Interviewer: The target is VPS37 C-terminal domain-containing protein.

Target sequence: MTPRKEKALQALLVSRTRAEAAKVAGIAESTLRSYMQDSEFVDRYKQAFGDIVRDAARQAQQTLSPALSTLREIMEDKGEQAQARITAARSVLEYSLKLCEQTDILEQLRELEKWKMESEER

Starting minibinder: SEELRAEIRARVAELEAEHPEKAAEVLAILREALRARGVEEVDEGGNELEAALDHFPPEQLQAVYRFVGFMLQ

Backbone model:
Amino acid sequence: MTPRKEKALQALLVSRTRAEAAKVAGIAESTLRSYMQDSEFVDRYKQAFGDIVRDAARQAQQTLSPALSTLREIMEDKGEQAQARITAARSVLEYSLKLCEQTDILEQLRELEKWKMESEER
Amino acid sequence: SEELRAEIRARVAELEAEHPEKAAEVLAILREALRARGVEEVDEGGNELEAALDHFPPEQLQAVYRFVGFMLQ
């Protein structure tokens, strides 16, 4: 995928029409139409769509939930060594901060503003 | 909004009529997404589109609308 095709893909994810997507991507509609005939481009668009509707970031958090439960049990276990409990507590704090960074609502709003020029309906 | 939901229904119906294999791909993607949320009614007896319309937030419904429009072409 070229940088130009990547830009067009991102425009398609946020535009209501091909004409709007072409305008956002800074390309001709005929160029965008040719990209839509490219199987690699279409496959990437299907994948990006699937990621959006699956909420891949939230799903990754849920997959890590058993790991967090294990760390919490170590943290709360009075019979564990103090260093093990401190290490577990620190891991939980670091993980929590990392998740806040990955799910930054401001970044989501910035992306929506960039691609929803027609914030149309919005 | 109800307008967006109605437009999604219309686009999916058109896609199913003109390109049923593409409609199946869309519904399969929705099914996986709904299962990831724990929406169990989408097992083999459930309606994936209606479940998505009920459970997806507006930004994901907009993504569905755009994607189906792309597939119609």
């Amino acid at each position: 995928m070229t940088p130009r095709k990547e830009k067009a893909l991102q425009a398609l994810l946020v535009s209501r029409t091909r004409a709007e997507a072409a305008k956002v991507a800074g390309i001709a509609e005929s160029t965008l139409r040719s990209y839509m005939q490219d199987s690699e481009f279409v496959d990437r668009y299907k994948q990006a769509f699937g990621d959006i509707v699956r909420d891949a970031a939230r799903q990754a958090q849920q997959t890590l939930s058993p790991a967090l439960s294990t760390l919490r049990e170590i943290m709360e276990d009075k019979g564990e060594q103090a260093q093990a409990r401190i290490t577990a507590a620190r891991s939980v704090l670091e993980y929590s901060l990392k998740l806040c960074e990955q799910t930054d609502i401001l970044e989501q709003l910035r992306e929506l503003e960039k691609w929803k020029m027609e914030s149309e309906e919005r | 909004s109800e307008e967006l939901r109605a437009e999604i229904r219309a686009r999916v119906a058109e896609l199913e009529a003109e390109h049923p294999e593409k409609a199946a791909e869309v519904l399969a993607i929705l099914r996986e997404a709904l299962r990831a949320r724990g929406v169990e009614e989408v097992d083999e007896g459930g309606n994936e589109l209606e479940a998505a319309l009920d459970h997806f937030p507006p930004e994901q419904l907009q993504a569905v609308y755009r994607f189906v429009g792309f597939m119609l072409q």

All structures and binding outcomes here are computed predictions, not measurements.

The first trial is I29V, in the binder's second helix, where Ile29 rests against target Phe49. What happens?

Designer: It is predicted to weaken binding, and the variant has no reliable placement on the target. Valine is one carbon smaller, so it may fall short of the aromatic ring.

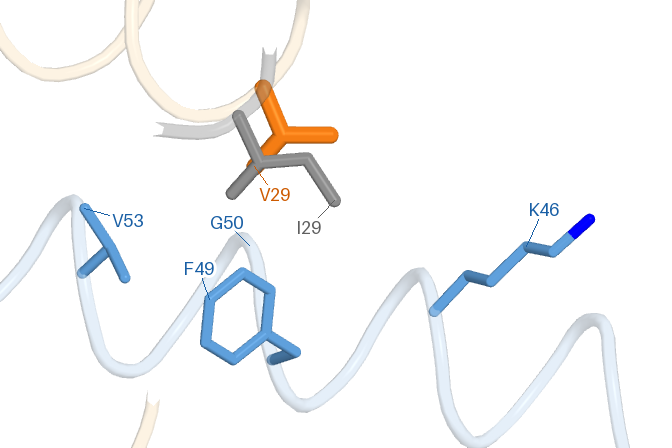
I29V near target Phe49 and Val53, with the old side chain gray, the new one orange and target residues blue. Each close-up shows one of several predicted models, with close polar atoms joined by dashes; only those that persist from model to model count as bonds in the text.

Interviewer: What about Q73F? Gln73, at the binder's tail, lies against target Arg18 and hydrogen-bonds to it.

Designer: The predicted effect is positive, so this becomes the baseline. Phe73 touches target Arg18, Leu32 and Arg33, although binder Arg66 loses contact with target Val14. The ring probably helps by covering more surface.

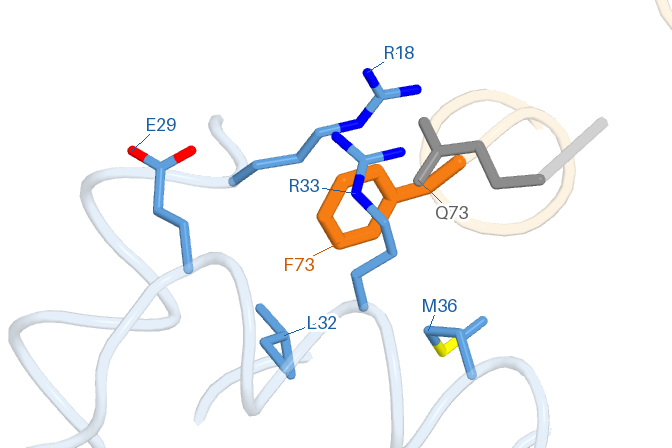
Q73F beside target Arg18, Leu32 and Arg33.

Interviewer: Next is E32I, in the second helix. Glu32 only grazes target Arg54.

Designer: Binding is predicted to diminish sharply, and no convincing complex emerges. So faint a contact hardly explains that, though removing a negative charge near an arginine may contribute. Glu32 stays.

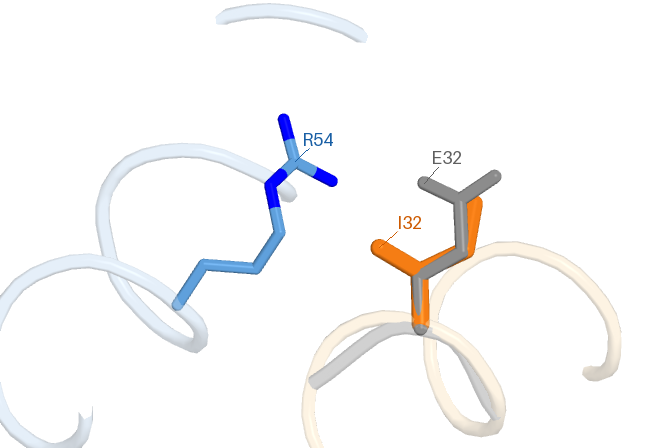
E32I near target Arg54, overlaid on the baseline pose.

Interviewer: And E25Q+R66H? Glu25, in the second helix, forms a salt bridge with target Lys46. Arg66, in the fifth, hydrogen-bonds to the target's Leu13 backbone and lies along its Ser15 and Arg16.

Designer: Together they have a strongly negative predicted effect, leaving the binder's position uncertain. Glutamine lacks the charge for a salt bridge, and histidine lacks arginine's reach. Either could be responsible, and neither is kept.

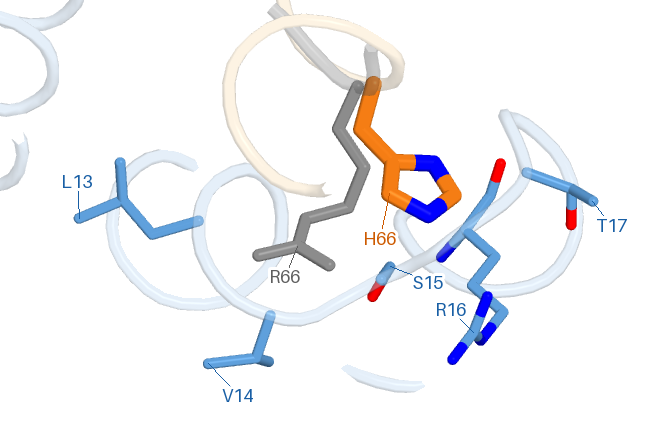
R66H by target Leu13, Ser15 and Arg16, overlaid on the baseline pose.

Interviewer: F70I changes the fifth helix, where Phe70 sits among target Leu12, Ser15, Thr17, Arg18, Ala21 and Tyr45. How does it fare?

Designer: It is predicted to strengthen binding and is carried forward. Ile70 keeps contact with target Leu12, Thr17, Arg18 and Tyr45, and its backbone hydrogen-bonds to Arg18. Binder Arg66 regains target Val14, while binder Phe73 stops leaning on Arg18. The compact, branched side chain may let the helix settle more comfortably.

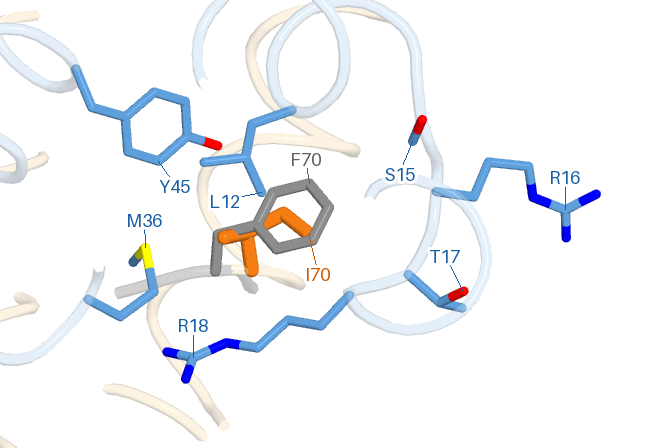
F70I among target Leu12, Thr17, Arg18 and Tyr45.

Interviewer: Then comes A33W+F67S. Ala33, in the second helix, meets target Val53 and Arg54. Phe67, in the fifth, meets target Tyr45, Lys46 and Phe49.

Designer: The pair is predicted to weaken binding greatly, with no dependable bound arrangement. Tryptophan may crowd a tight spot while serine strips away aromatic packing, but their effects cannot be separated.

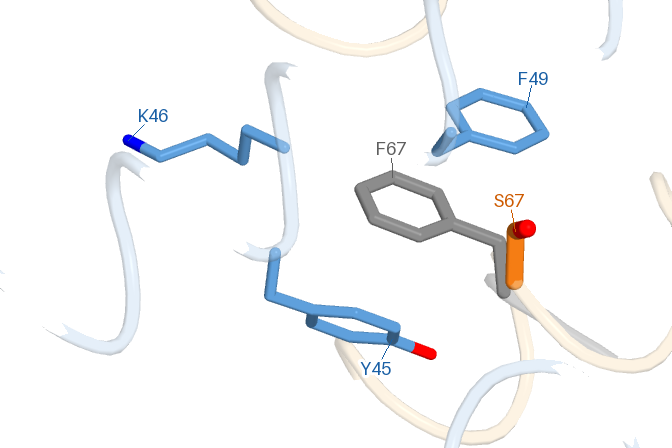
F67S facing target Tyr45, Lys46 and Phe49, overlaid on the baseline pose.

Interviewer: What does E25D do to the glutamate that pairs with target Lys46?

Designer: Its predicted effect is negative, so Glu25 remains. Asp25 still forms the salt bridge and also nestles against the lysine, so the contacts don't explain the result. Perhaps the shorter side chain makes the pairing less comfortable.

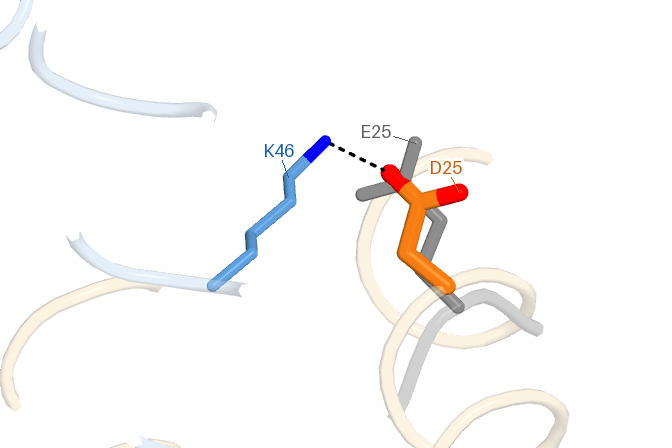
E25D next to target Lys46.

Interviewer: E25S+R37N changes that glutamate along with Arg37, further down the same helix, which hydrogen-bonds to the backbone of target Val53.

Designer: This is predicted to diminish binding substantially, and the binder cannot be placed with confidence. Serine cannot make the salt bridge, and asparagine may be too short for the backbone bond. How much each matters is unresolved.

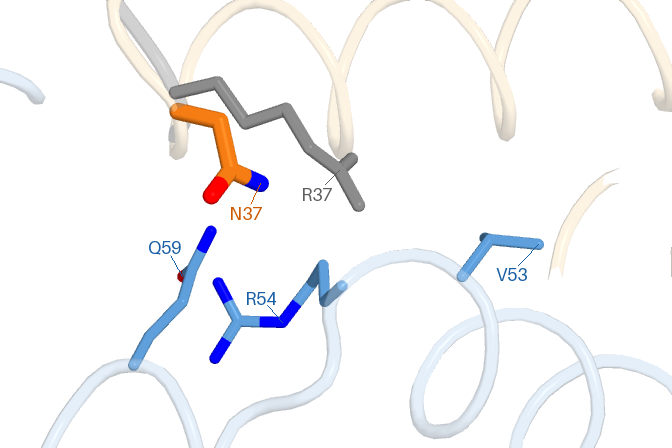
R37N near target Val53, Arg54 and Gln59, overlaid on the baseline pose.

Interviewer: How about I70L? Ile70 touches target Leu12, Thr17, Arg18 and Tyr45, with that backbone bond to Arg18.

Designer: The predicted effect is strongly negative, and no trustworthy pose appears. Leucine matches isoleucine in size and is similarly hydrophobic, but branches one carbon further out. Since isoleucine also outdoes phenylalanine, this site seems to select for shape. Ile70 stays.

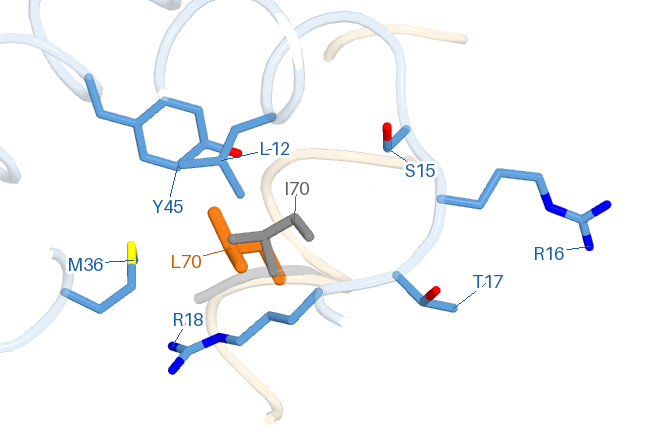
I70L among target Leu12, Thr17, Arg18 and Tyr45, overlaid on the baseline pose.

Interviewer: A33L is a single substitution at the alanine facing target Val53 and Arg54. What follows?

Designer: It is predicted to weaken binding severely, without a well-defined complex. The helix probably approaches the target so closely here that there is room for a methyl group and little more.

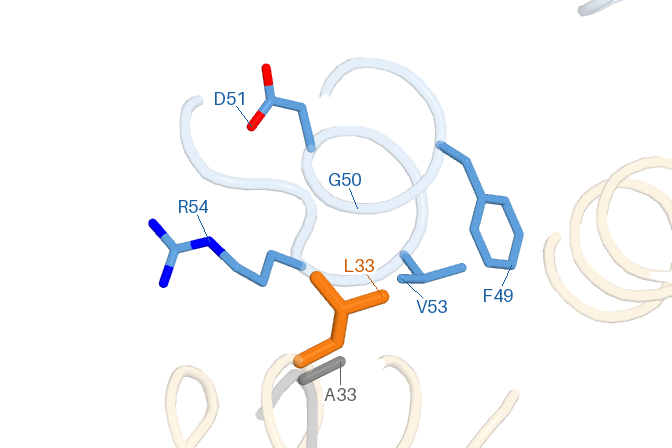
A33L opposite target Val53 and Arg54, overlaid on the baseline pose.

Interviewer: Now R66T+F67W. Arg66 bonds to the target's Leu13 backbone and runs along its Val14, Ser15 and Arg16. Phe67 rests on target Tyr45, Lys46 and Phe49.

Designer: A large negative effect is predicted, and the binding geometry is unresolved. Threonine probably cannot span the distance arginine does, and tryptophan, although aromatic, may be too bulky. Neither substitution can be blamed individually.

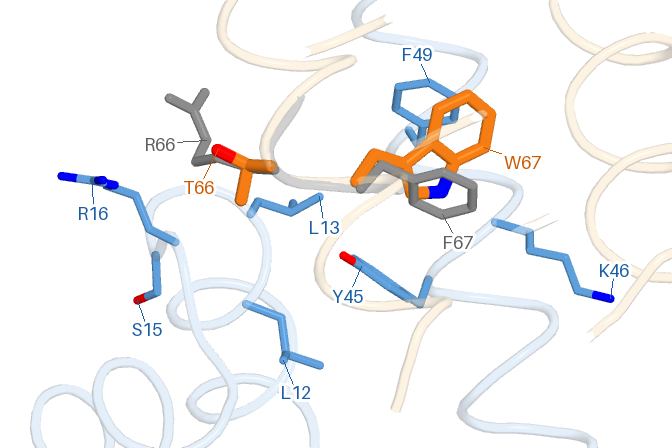
R66T+F67W near target Leu13, Arg16, Tyr45 and Phe49, overlaid on the baseline pose.

Interviewer: What of Y65L+F73Q? Tyr65, in the fifth helix, just brushes target Arg16, and the backbone of Phe73 hydrogen-bonds to target Arg18.

Designer: The pair is predicted to boost binding greatly and becomes the baseline. Leu65 lies against target Arg16, which gains a salt bridge with Glu7 in the binder's first helix. Gln73 contacts target Thr17 and Arg18 and hydrogen-bonds to the Arg18 backbone.

Leucine may give Arg16 room to reach Glu7. The return to glutamine undoes an earlier improvement, so the preference at binder position 73 may depend on its neighbours, which now include Ile70. Alternatively, Leu65 may supply the whole gain, since neither change is isolated in this background.

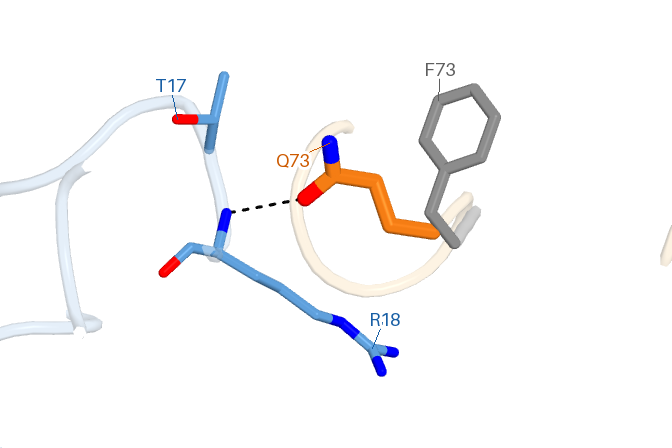
F73Q beside target Thr17 and Arg18.

Interviewer: Next, Q60I+R66S. Gln60, in the fifth helix, touches target Val53 and hydrogen-bonds to target Asp55 and the Ile52 backbone. Arg66 still holds the target stretch from Leu13 to Arg16.

Designer: Binding is predicted to weaken markedly. Ile60 contacts target Val53 and Ala56, but its side chain cannot hydrogen-bond, and Ser66 only skims the target. Losing polar anchors at both sites is a plausible cause, with the share of each unknown.

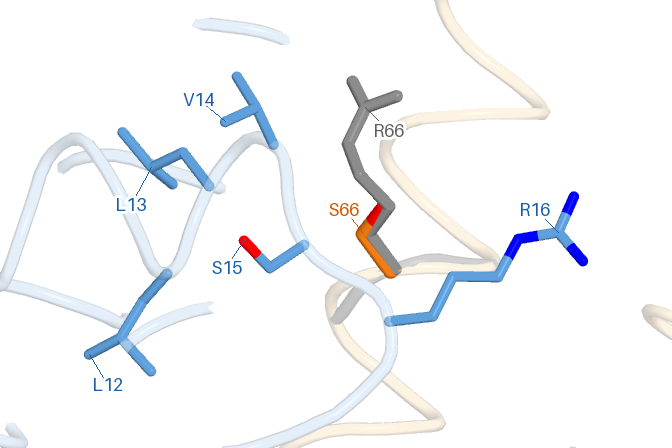
R66S along target Leu12 to Arg16, with the baseline binder overlaid on the new pose.

Interviewer: And V64W? Val64 sits in the fifth helix against target Phe49.

Designer: That is predicted to diminish binding heavily. Trp64 still touches Phe49, so the contacts offer no clear explanation. The large ring may strain the packing around it.

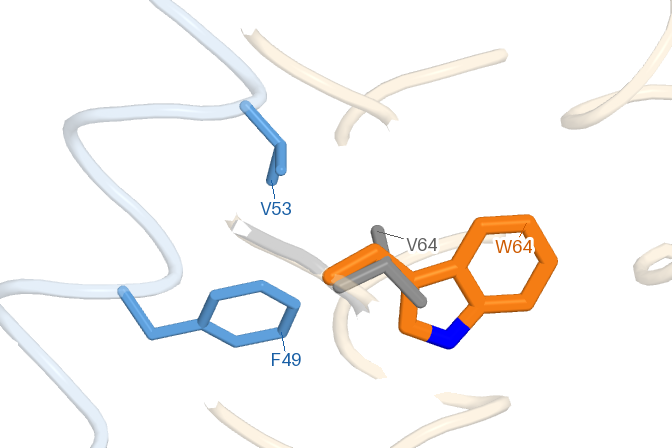
V64W near target Phe49 and Val53.

Interviewer: R66E reverses the charge of the arginine that bonds to the target's Leu13 backbone and lines its Val14 to Arg16. What is the outcome?

Designer: The predicted effect is strongly negative. The binder adopts a different pose, with Glu66 forming a salt bridge to target Arg72 and touching target Met75. Glutamate cannot donate the original hydrogen bond, and this single substitution suggests that Arg66 helps fix where the binder sits.

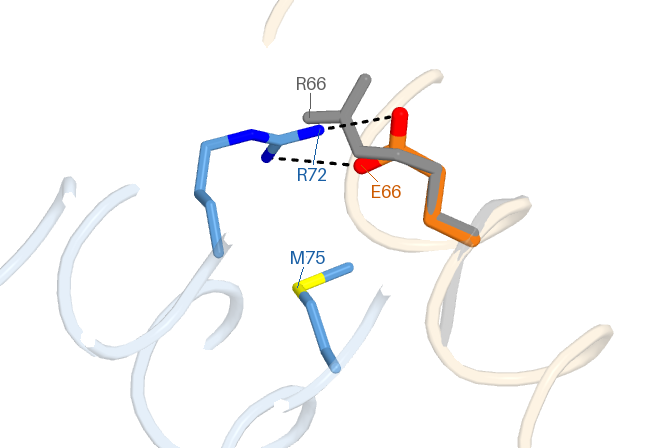
R66E by target Arg72 and Met75, with the baseline binder overlaid on the new pose.

Interviewer: What about A33V+F56Q? Both Ala33 and Phe56, which lies in a binder loop, press against target Val53, and Ala33 also meets target Arg54.

Designer: They are predicted to weaken binding considerably, and the pose shifts. Val33 keeps only Val53, while Gln56 makes glancing contact with target Val53 and Ala56. Binder Glu7 loses its salt bridge to target Arg16, and binder Gln60 comes away from Val53. Added bulk at one position, lost hydrophobic surface at the other, or both could displace the binder.

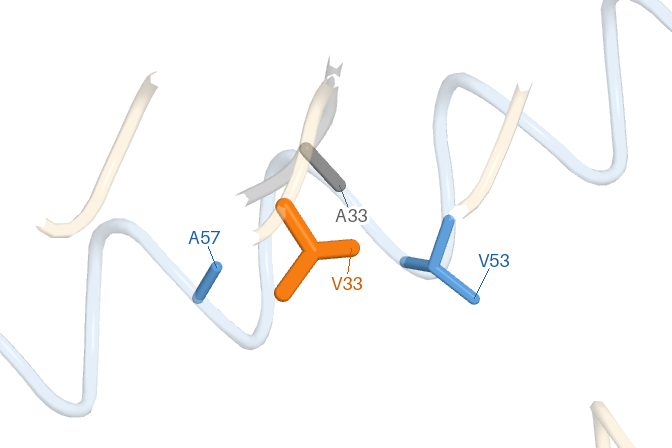
A33V near target Val53 and Ala57, with the baseline binder overlaid on the new pose.

Interviewer: Which design comes out best overall?

Designer: The one carrying Y65L+F70I, with Gln73 restored. It is predicted to bind far better than the starting design, and its interface is modelled with confidence.

Final sequence: SEELRAEIRARVAELEAEHPEKAAEVLAILREALRARGVEEVDEGGNELEAALDHFPPEQLQAVLRFVGIMLQ

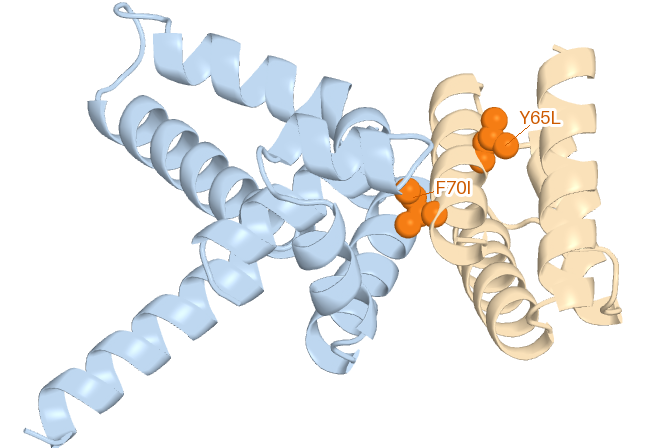
The final complex, with the target pale blue, the binder pale orange and the side chains changed by Y65L+F70I as orange spheres.

Interviewer: So what does this target want from a binder?

Designer: The predictions favor closely fitted hydrophobic side chains. Binder Ile29, Val64 and Phe67 surround target Phe49, while the small Ala33 and aromatic Phe56 cover target Val53. At binder position 70, against target Leu12 and Tyr45, isoleucine is preferred to both phenylalanine and leucine.

Around that core they favor long polar side chains. Binder Arg66, Arg37 and Gln60 reach the target backbone at Leu13, Val53 and Ile52 respectively, and binder Glu25 pairs with target Lys46. Binder Leu65 and Gln73 do well together against target Arg16 to Arg18, with binder Glu7 adding a salt bridge. The case for Arg37, Phe56, Gln60 and Phe67 is less direct, because they change only in paired substitutions.

In the binder, the predictions argue against adding bulk at 33 or 64, shortening Ile29 or Glu25, replacing Glu32 with isoleucine, and giving up the arginine at 66.